# A minibinder for D-alanine--poly(phosphoribitol) ligase subunit 2

The target is bacterial D-alanine--poly(phosphoribitol) ligase subunit 2.

Target sequence: MADLSAVITGFIRENFIAGRSDVSIDPDESLIESGIMDSTGVLELVEYLESTFDIKVEDEELVPENLETVNNIITFLRAKGVA

Starting binder: SDEIRVIFPLIRLARRLLRALRARADGAAEDVRRFKRALRRIRNNPDGLDDLGDLAGFDISEYDFDVNSPAFRRNYRRLLRYLSRKADAILAAQ

Here is the predicted structure of the unmutated complex.
């Protein structure tokens, strides 16, 4: 399985930071409170996760505990059977 | 934070609206155009939440939004604009 951390971080850099290398992404820092993602960003992230990992994200799973940080996202993907 | 409290309920709402939009796309282009016009009417009016519920066939009282919060207003407008763009893409493909 590909390195989930690298895949998720790469998506975030490309789509929300425009690839700027001077922006650090702490895997435990809130992507929302840091301003990296807004509501549209979270929606794009969910769509990306569903298509890339062939999973379905249920409405009840759209909670900060699953999606607020890179590590939250990795843990959530593992719970869905990815890697 | 107030942003987190707002974003996730709004994302759930947006996904329900996307499902309603895609169901209309299976039918007739006029239904998609009607959906888009409704979104435009609602976009700058927080009191339009009840109309969103009607649009997607659910009871908006399921959600407890602080419609006066700046976080709500920013994210609500962004999500309605996003939905309008999805409707445009569907219409362009037809």
């Amino acid at each position: 399985m590909a390195d989930l951390s690298a895949v998720i971080t790469g998506f975030i850099r490309e789509n929300f930071i425009a690839g700027r290398s001077d922006v650090s992404i702490d895997p435990d820092e809130s992507l929302i409170e840091s301003g990296i993602m807004d509501s549209t960003g979270v929606l794009e992230l969910v769509e990306y996760l569903e298509s890339t990992f062939d999973i379905k994200v249920e409405d009840e799973e759209l909670v900060p505990e699953n999606l607020e940080t890179v590590n939250n996202i990795i843990t959530f993907l593992r719970a869905k059977g990815v890697a | 934070s107030d942003e987190i409290r707002v974003i996730f309920p709004l994302i759930r709402l947006a996904r329900r609206l996307l499902r309603a939009l895609r169901a209309r796309a299976d039918g007739a282009a006029e239904d998609v155009r009607r959906f888009k016009r409704a979104l435009r009417r609602i976009r700058n009016n927080p009191d339009g939440l009840d109309d969103l519920g009607d649009l997607a066939g659910f009871d908006i009282s399921e959600y407890d939004f602080d419609v006066n919060s700046p976080a709500f207003r920013r994210n609500y407008r962004r999500l309605l604009r996003y939905l309008s763009r999805k409707a445009d893409a569907i219409l362009a493909a037809q």

Every structure and effect described here comes from prediction, not measurement.

## Helices 1 and 4 along the target's S39 to E50 stretch

With K86R, the binder is predicted to grip the target about the same. Lysine and arginine both reach from binder helix 4 to form a salt bridge with target E47, so either cation seems to serve. The starting design remains the template, the best design so far, on which each mutant is built.

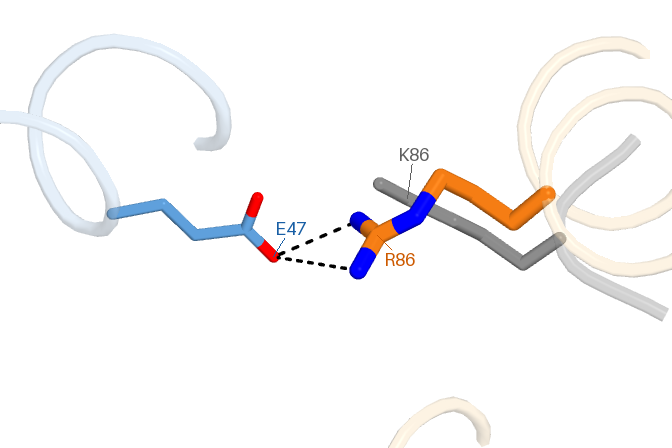
K86R beside target E47, with the old side chain gray, the new one orange and the target blue. In every panel, a dashed line is a polar contact in that particular model; the text counts only contacts that most of the models share.

Here's what R15Y, on helix 1, does: it raises predicted affinity. Arginine lies against target L43 and L62, pairs with E50 and hydrogen-bonds to the V57 backbone. Tyrosine keeps those partners, trading the salt bridge for a hydrogen bond, and adds packing against target V46, V57 and D59. The ring probably fills this partly hydrophobic site better while still satisfying its polar rim. Nearby, binder R16 gains a salt bridge to target D59, though binder E3 and I7 lose contacts. This mutant becomes the template.

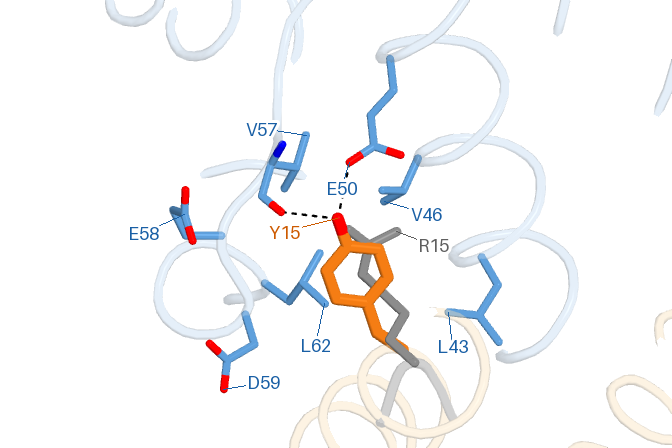
R15Y among target L43, V46, E50, V57, D59 and L62.

For N75T, on helix 4, predicted binding moves neither up nor down. Asparagine hydrogen-bonds to target S39, which threonine only grazes, while binder K86 picks up a salt bridge to target E44. The hydrogen bond may be worth little, or its loss may be offset. The template keeps N75.

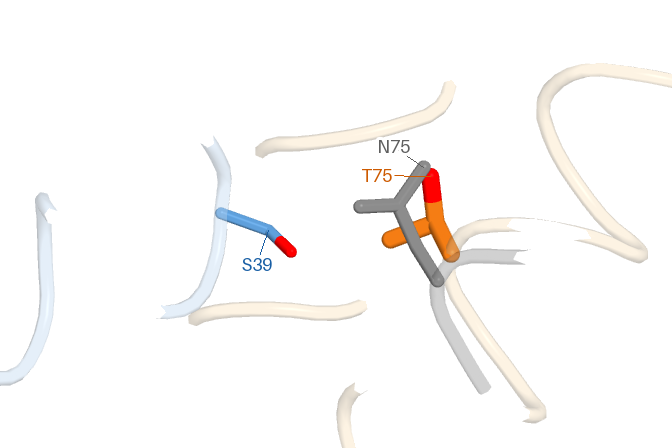
N75T next to target S39.

## Helix 1 against the target's D59 to L67 stretch

Together, F8L and R12M make the binder bind far worse in the prediction. F8 nestles among target I32, L62, V63 and P64, whereas leucine reaches only P64. Methionine gives up R12's salt bridge and backbone hydrogen bond to target D59 and just brushes L62. Either the lost packing or the lost polar anchor could be responsible, and neither mutation is kept.

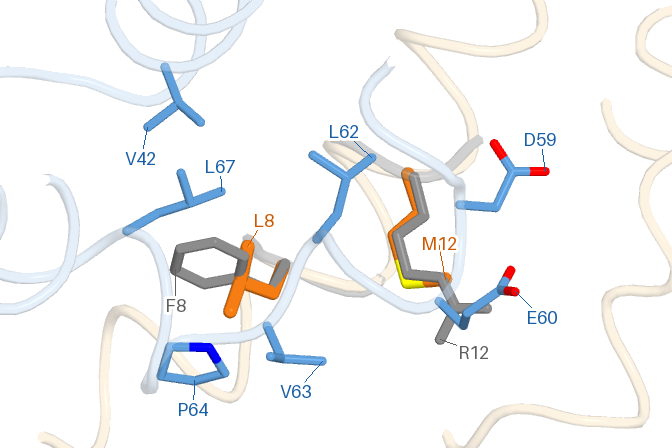
F8L and R12M with target D59, L62, V63 and P64.

The complex with the F8Y and A14E mutant is predicted to hold far less tightly than the template's. Beforehand, F8 occupies its hydrophobic patch and A14 skims target L43; afterwards, the binder cannot be placed reliably, so there are no new contacts to read. Burying a hydroxyl or bringing a carboxylate up to a leucine could each be costly. The template stands.

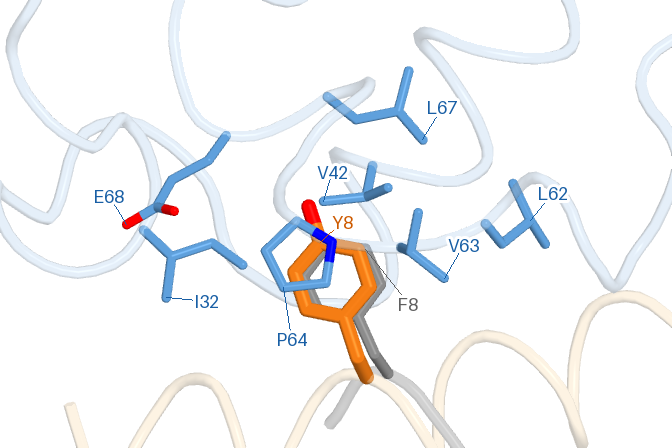
F8Y with target I32, L62, V63, P64 and L67.

## The target's D59 and E47

With R16V and K86R, the binder is expected to grip the target better. V16, on helix 1, still rests against target D59 but loses the salt bridge, while R86 keeps the one to target E47. Since K86R alone was neutral on the starting design, valine is the likelier contributor, but it is not tested separately and the contacts do not explain the gain. Both mutations enter the template.

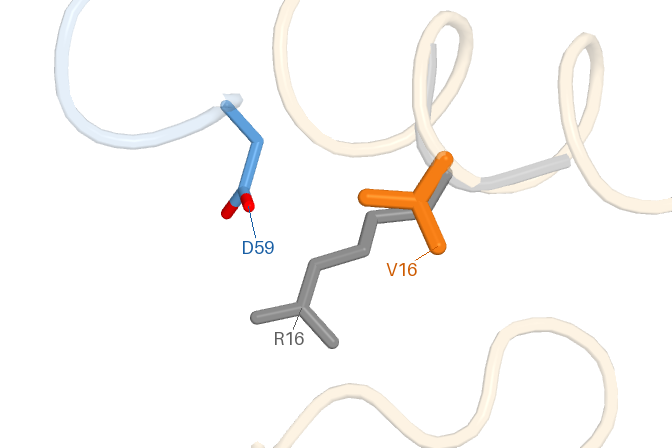
R16V beside target D59.

## Around the target's I32 and D38 to T40

The effect of I7H is to lower predicted affinity. Both side chains lean from helix 1 onto target I32, so the contacts alone give no reason. The more polar imidazole may simply be a poorer partner for an aliphatic side chain. I7 stays.

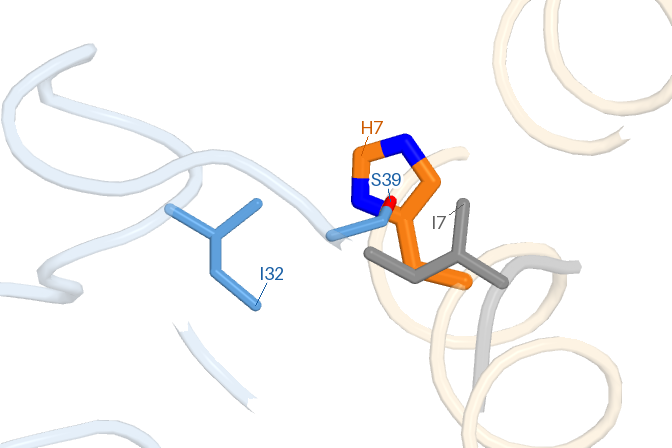
I7H near target I32 and S39.

For I7T with R78S, predicted binding goes down. Threonine still meets target I32 and adds S39. On helix 4, serine loses R78's salt bridge to target D38 and hardly reaches T40. Binder Y15 and N75 gain contacts, evidently not enough, and the pair is dropped. As with histidine, polarity at position 7 is a suspect, though here it is not isolated.

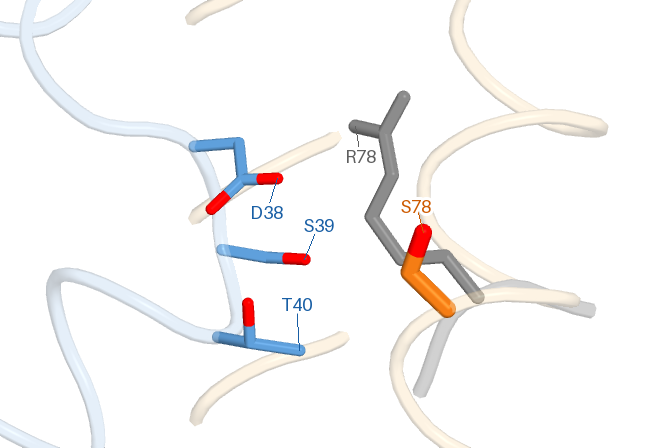
R78S facing target D38, S39 and T40.

Combining F8L with R86K makes modelled binding far worse. Leucine holds on to target V63 and P64 but loses I32, L62 and L67, and the lysine has no lasting contact to replace R86's bridge to target E47. Binder I7 and R12 also come away from target I32 and D59, respectively. Lysine and arginine were interchangeable at 86 earlier, so I suspect that leucine underfills the phenylalanine's site. Neither mutation is kept.

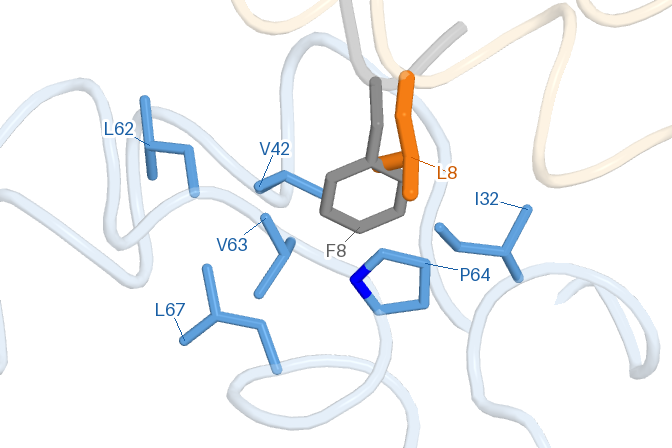
F8L among target I32, L62, V63, P64 and L67.

## Binder helix 2

The R34E complex is computed to be far less tight than the template's. Neither arginine nor glutamate makes a persistent contact with the target. Elsewhere, binder A14 gains packing against target L43 and binder L18 loses it against target E47, which hardly explains so large a drop. The charge reversal might disturb the binder's fold or its attraction to an acidic target. R34 stays.

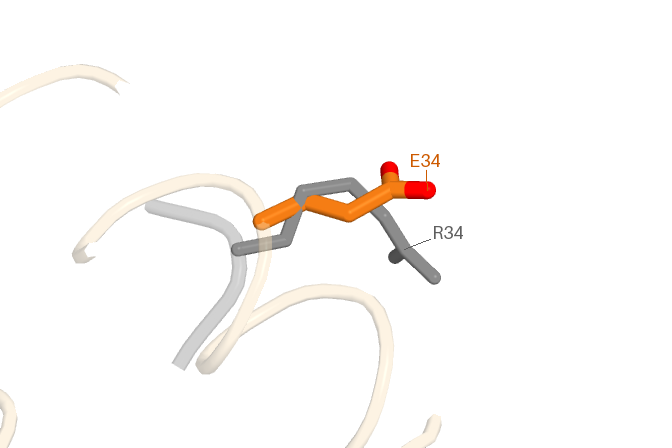
R34E, with no target residue close enough to draw.

## The acidic rim: target D38, E47 and D59

With R22Q, on helix 1, the predicted grip is about the same. A salt bridge to target E47 becomes a hydrogen bond, suggesting that a neutral donor is enough here. The template keeps R22.

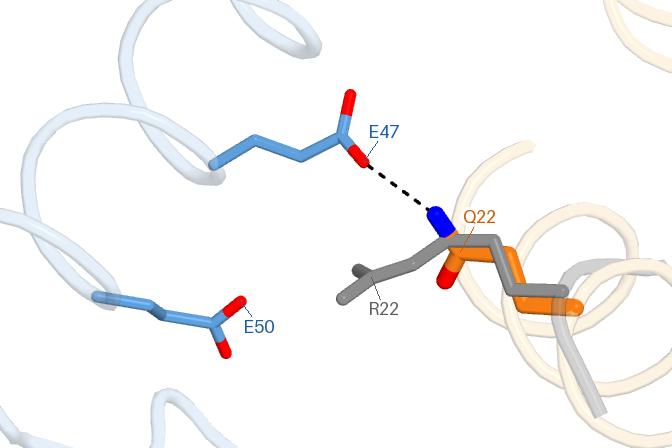
R22Q near target E47 and E50.

What R12Q and R78L do together is leave predicted affinity essentially unchanged. Glutamine replaces R12's salt bridge to target D59 with hydrogen bonds to the backbone of D59 and L62. Leucine loses R78's bridge to target D38 and only skirts S39 and T40. Neither bridge seems essential, although the new backbone bonds may be compensating. The template is unchanged.

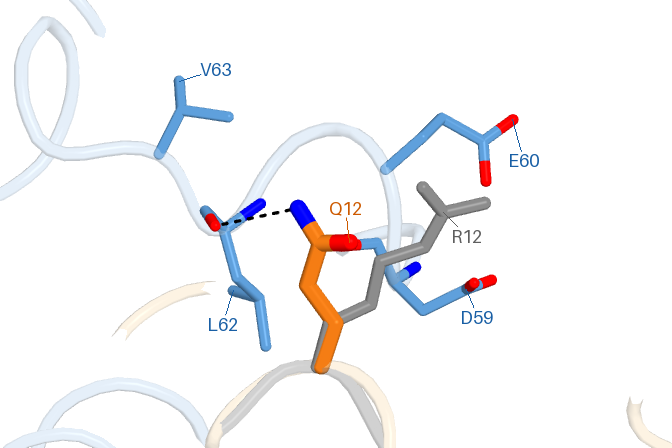
R12Q with target D59, E60, L62 and V63.

For R12K with R22A, the predicted direction of binding is downward. Lysine settles against target L62 instead of D59 and E60, losing the salt bridge despite its charge, and alanine cannot reach target E47. Binder Y82 gains a hydrogen bond to that glutamate, but both mutated positions lose their polar links, which plausibly accounts for the decline. The pair is dropped.

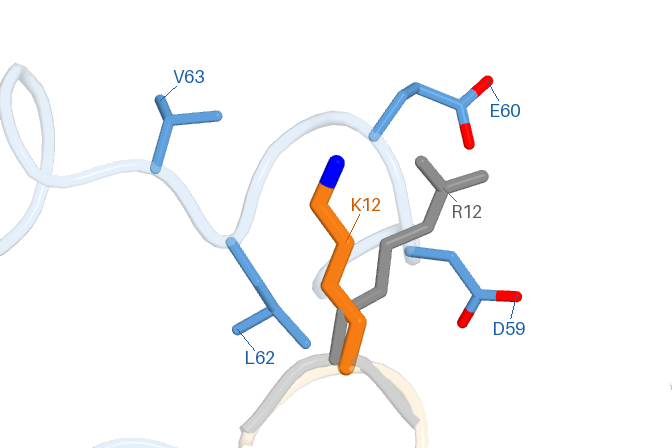
R12K with target D59, E60, L62 and V63.

N75T and R78D together make no real difference to modelled binding. The hydrogen bond to target S39 and the salt bridge to target D38 give way to glancing contacts, while binder Y82 gains a hydrogen bond to target E44. That even an acid is tolerated at 78 suggests this edge contributes little, and points to I7T in the earlier pairing with R78S. The template stands.

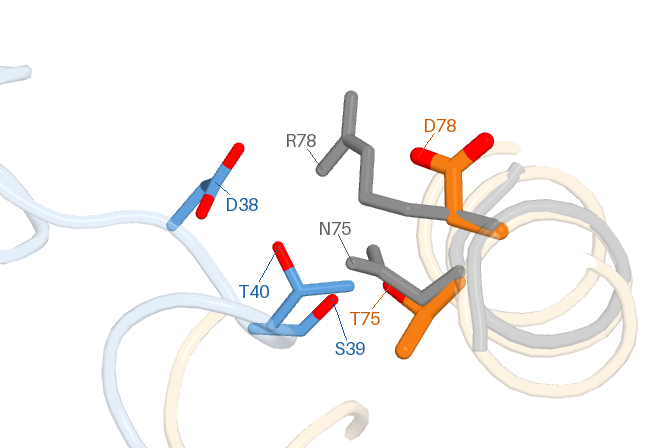
N75T and R78D opposite target D38, S39 and T40.

The R22K complex is predicted to be about as tight as the template's. Lysine preserves the salt bridge to target E47, consistent with a site that accepts several long polar side chains. R22 is retained.

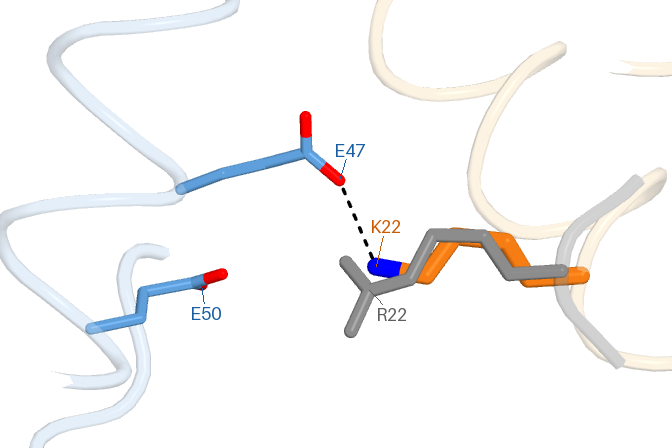
R22K near target E47 and E50.

## The hydrophobic centre and its flanks

With F8L and L79E, the binder is predicted to grip the target far worse. In the template, F8 sits among target I32, L62, V63, P64 and L67, while L79, on helix 4, covers target S39, T40 and L43. The mutant has no trustworthy placement and is discarded. Burying a charge at 79 could hurt, but every mutant containing F8L has fared far worse, so the glutamate's share is unknown.

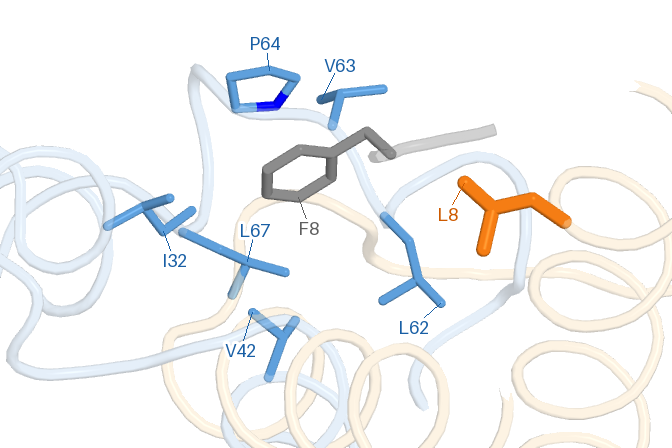
F8L, laid onto the template's pose, with target I32, L62, V63, P64 and L67.

Here's what R12H and R22H do: they lower expected affinity. H12 touches target D59 without the salt bridge and loses E60, while H22 trades the bridge to target E47 for a hydrogen bond. Binder Y15 and V16 also lose contact with target D59, although binder R19 now pairs with it. Glutamine made the same trade at 22 without penalty, so position 12 is the likelier cause. Neither mutation is kept.

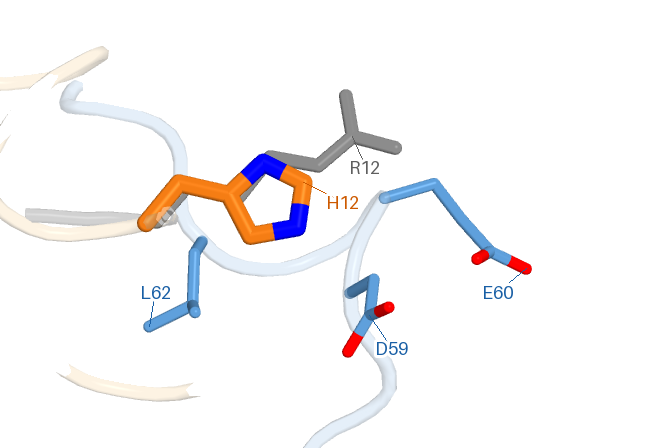
R12H beside target D59, E60 and L62.

## The whole interface

The best design carries R15Y, R16V and K86R. It is predicted to bind far better than the start, with a confidently modelled interface.

Final binder: SDEIRVIFPLIRLAYVLLRALRARADGAAEDVRRFKRALRRIRNNPDGLDDLGDLAGFDISEYDFDVNSPAFRRNYRRLLRYLSRRADAILAAQ

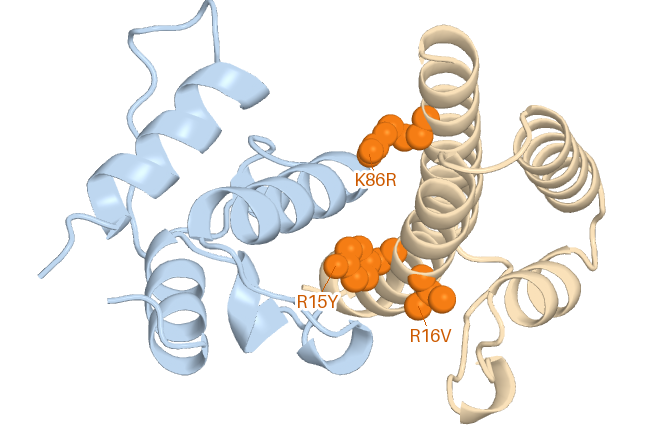
The final complex, with the target pale blue, the binder pale orange and the side chains changed from the start as orange spheres.

The predictions favor a binder that covers the target's hydrophobic centre and offers polar partners to its acidic rim. On helix 1, that means phenylalanine at 8 against target I32, L62, V63, P64 and L67, flanked by isoleucines at 4, 7 and 11, of which only 7 was varied. Tyrosine at 15, combining packing with hydrogen bonds, is the one gain traced to a single mutation. On helix 4, binder L79 and Y82 cover target T40 and L43.

At the rim, the predictions favor arginine, or perhaps glutamine, at binder position 12 facing target D59, and arginine, lysine or glutamine at 22 facing target E47. Binder V16 and R86 are favored as a pair, while 75 and 78 look permissive.

They disfavor histidine at 7, probably threonine too, and glutamate at 34, even though that position makes no lasting target contact. Replacing F8 also looks best avoided: every mutant that did so has far weaker predicted binding, although each carried a second mutation.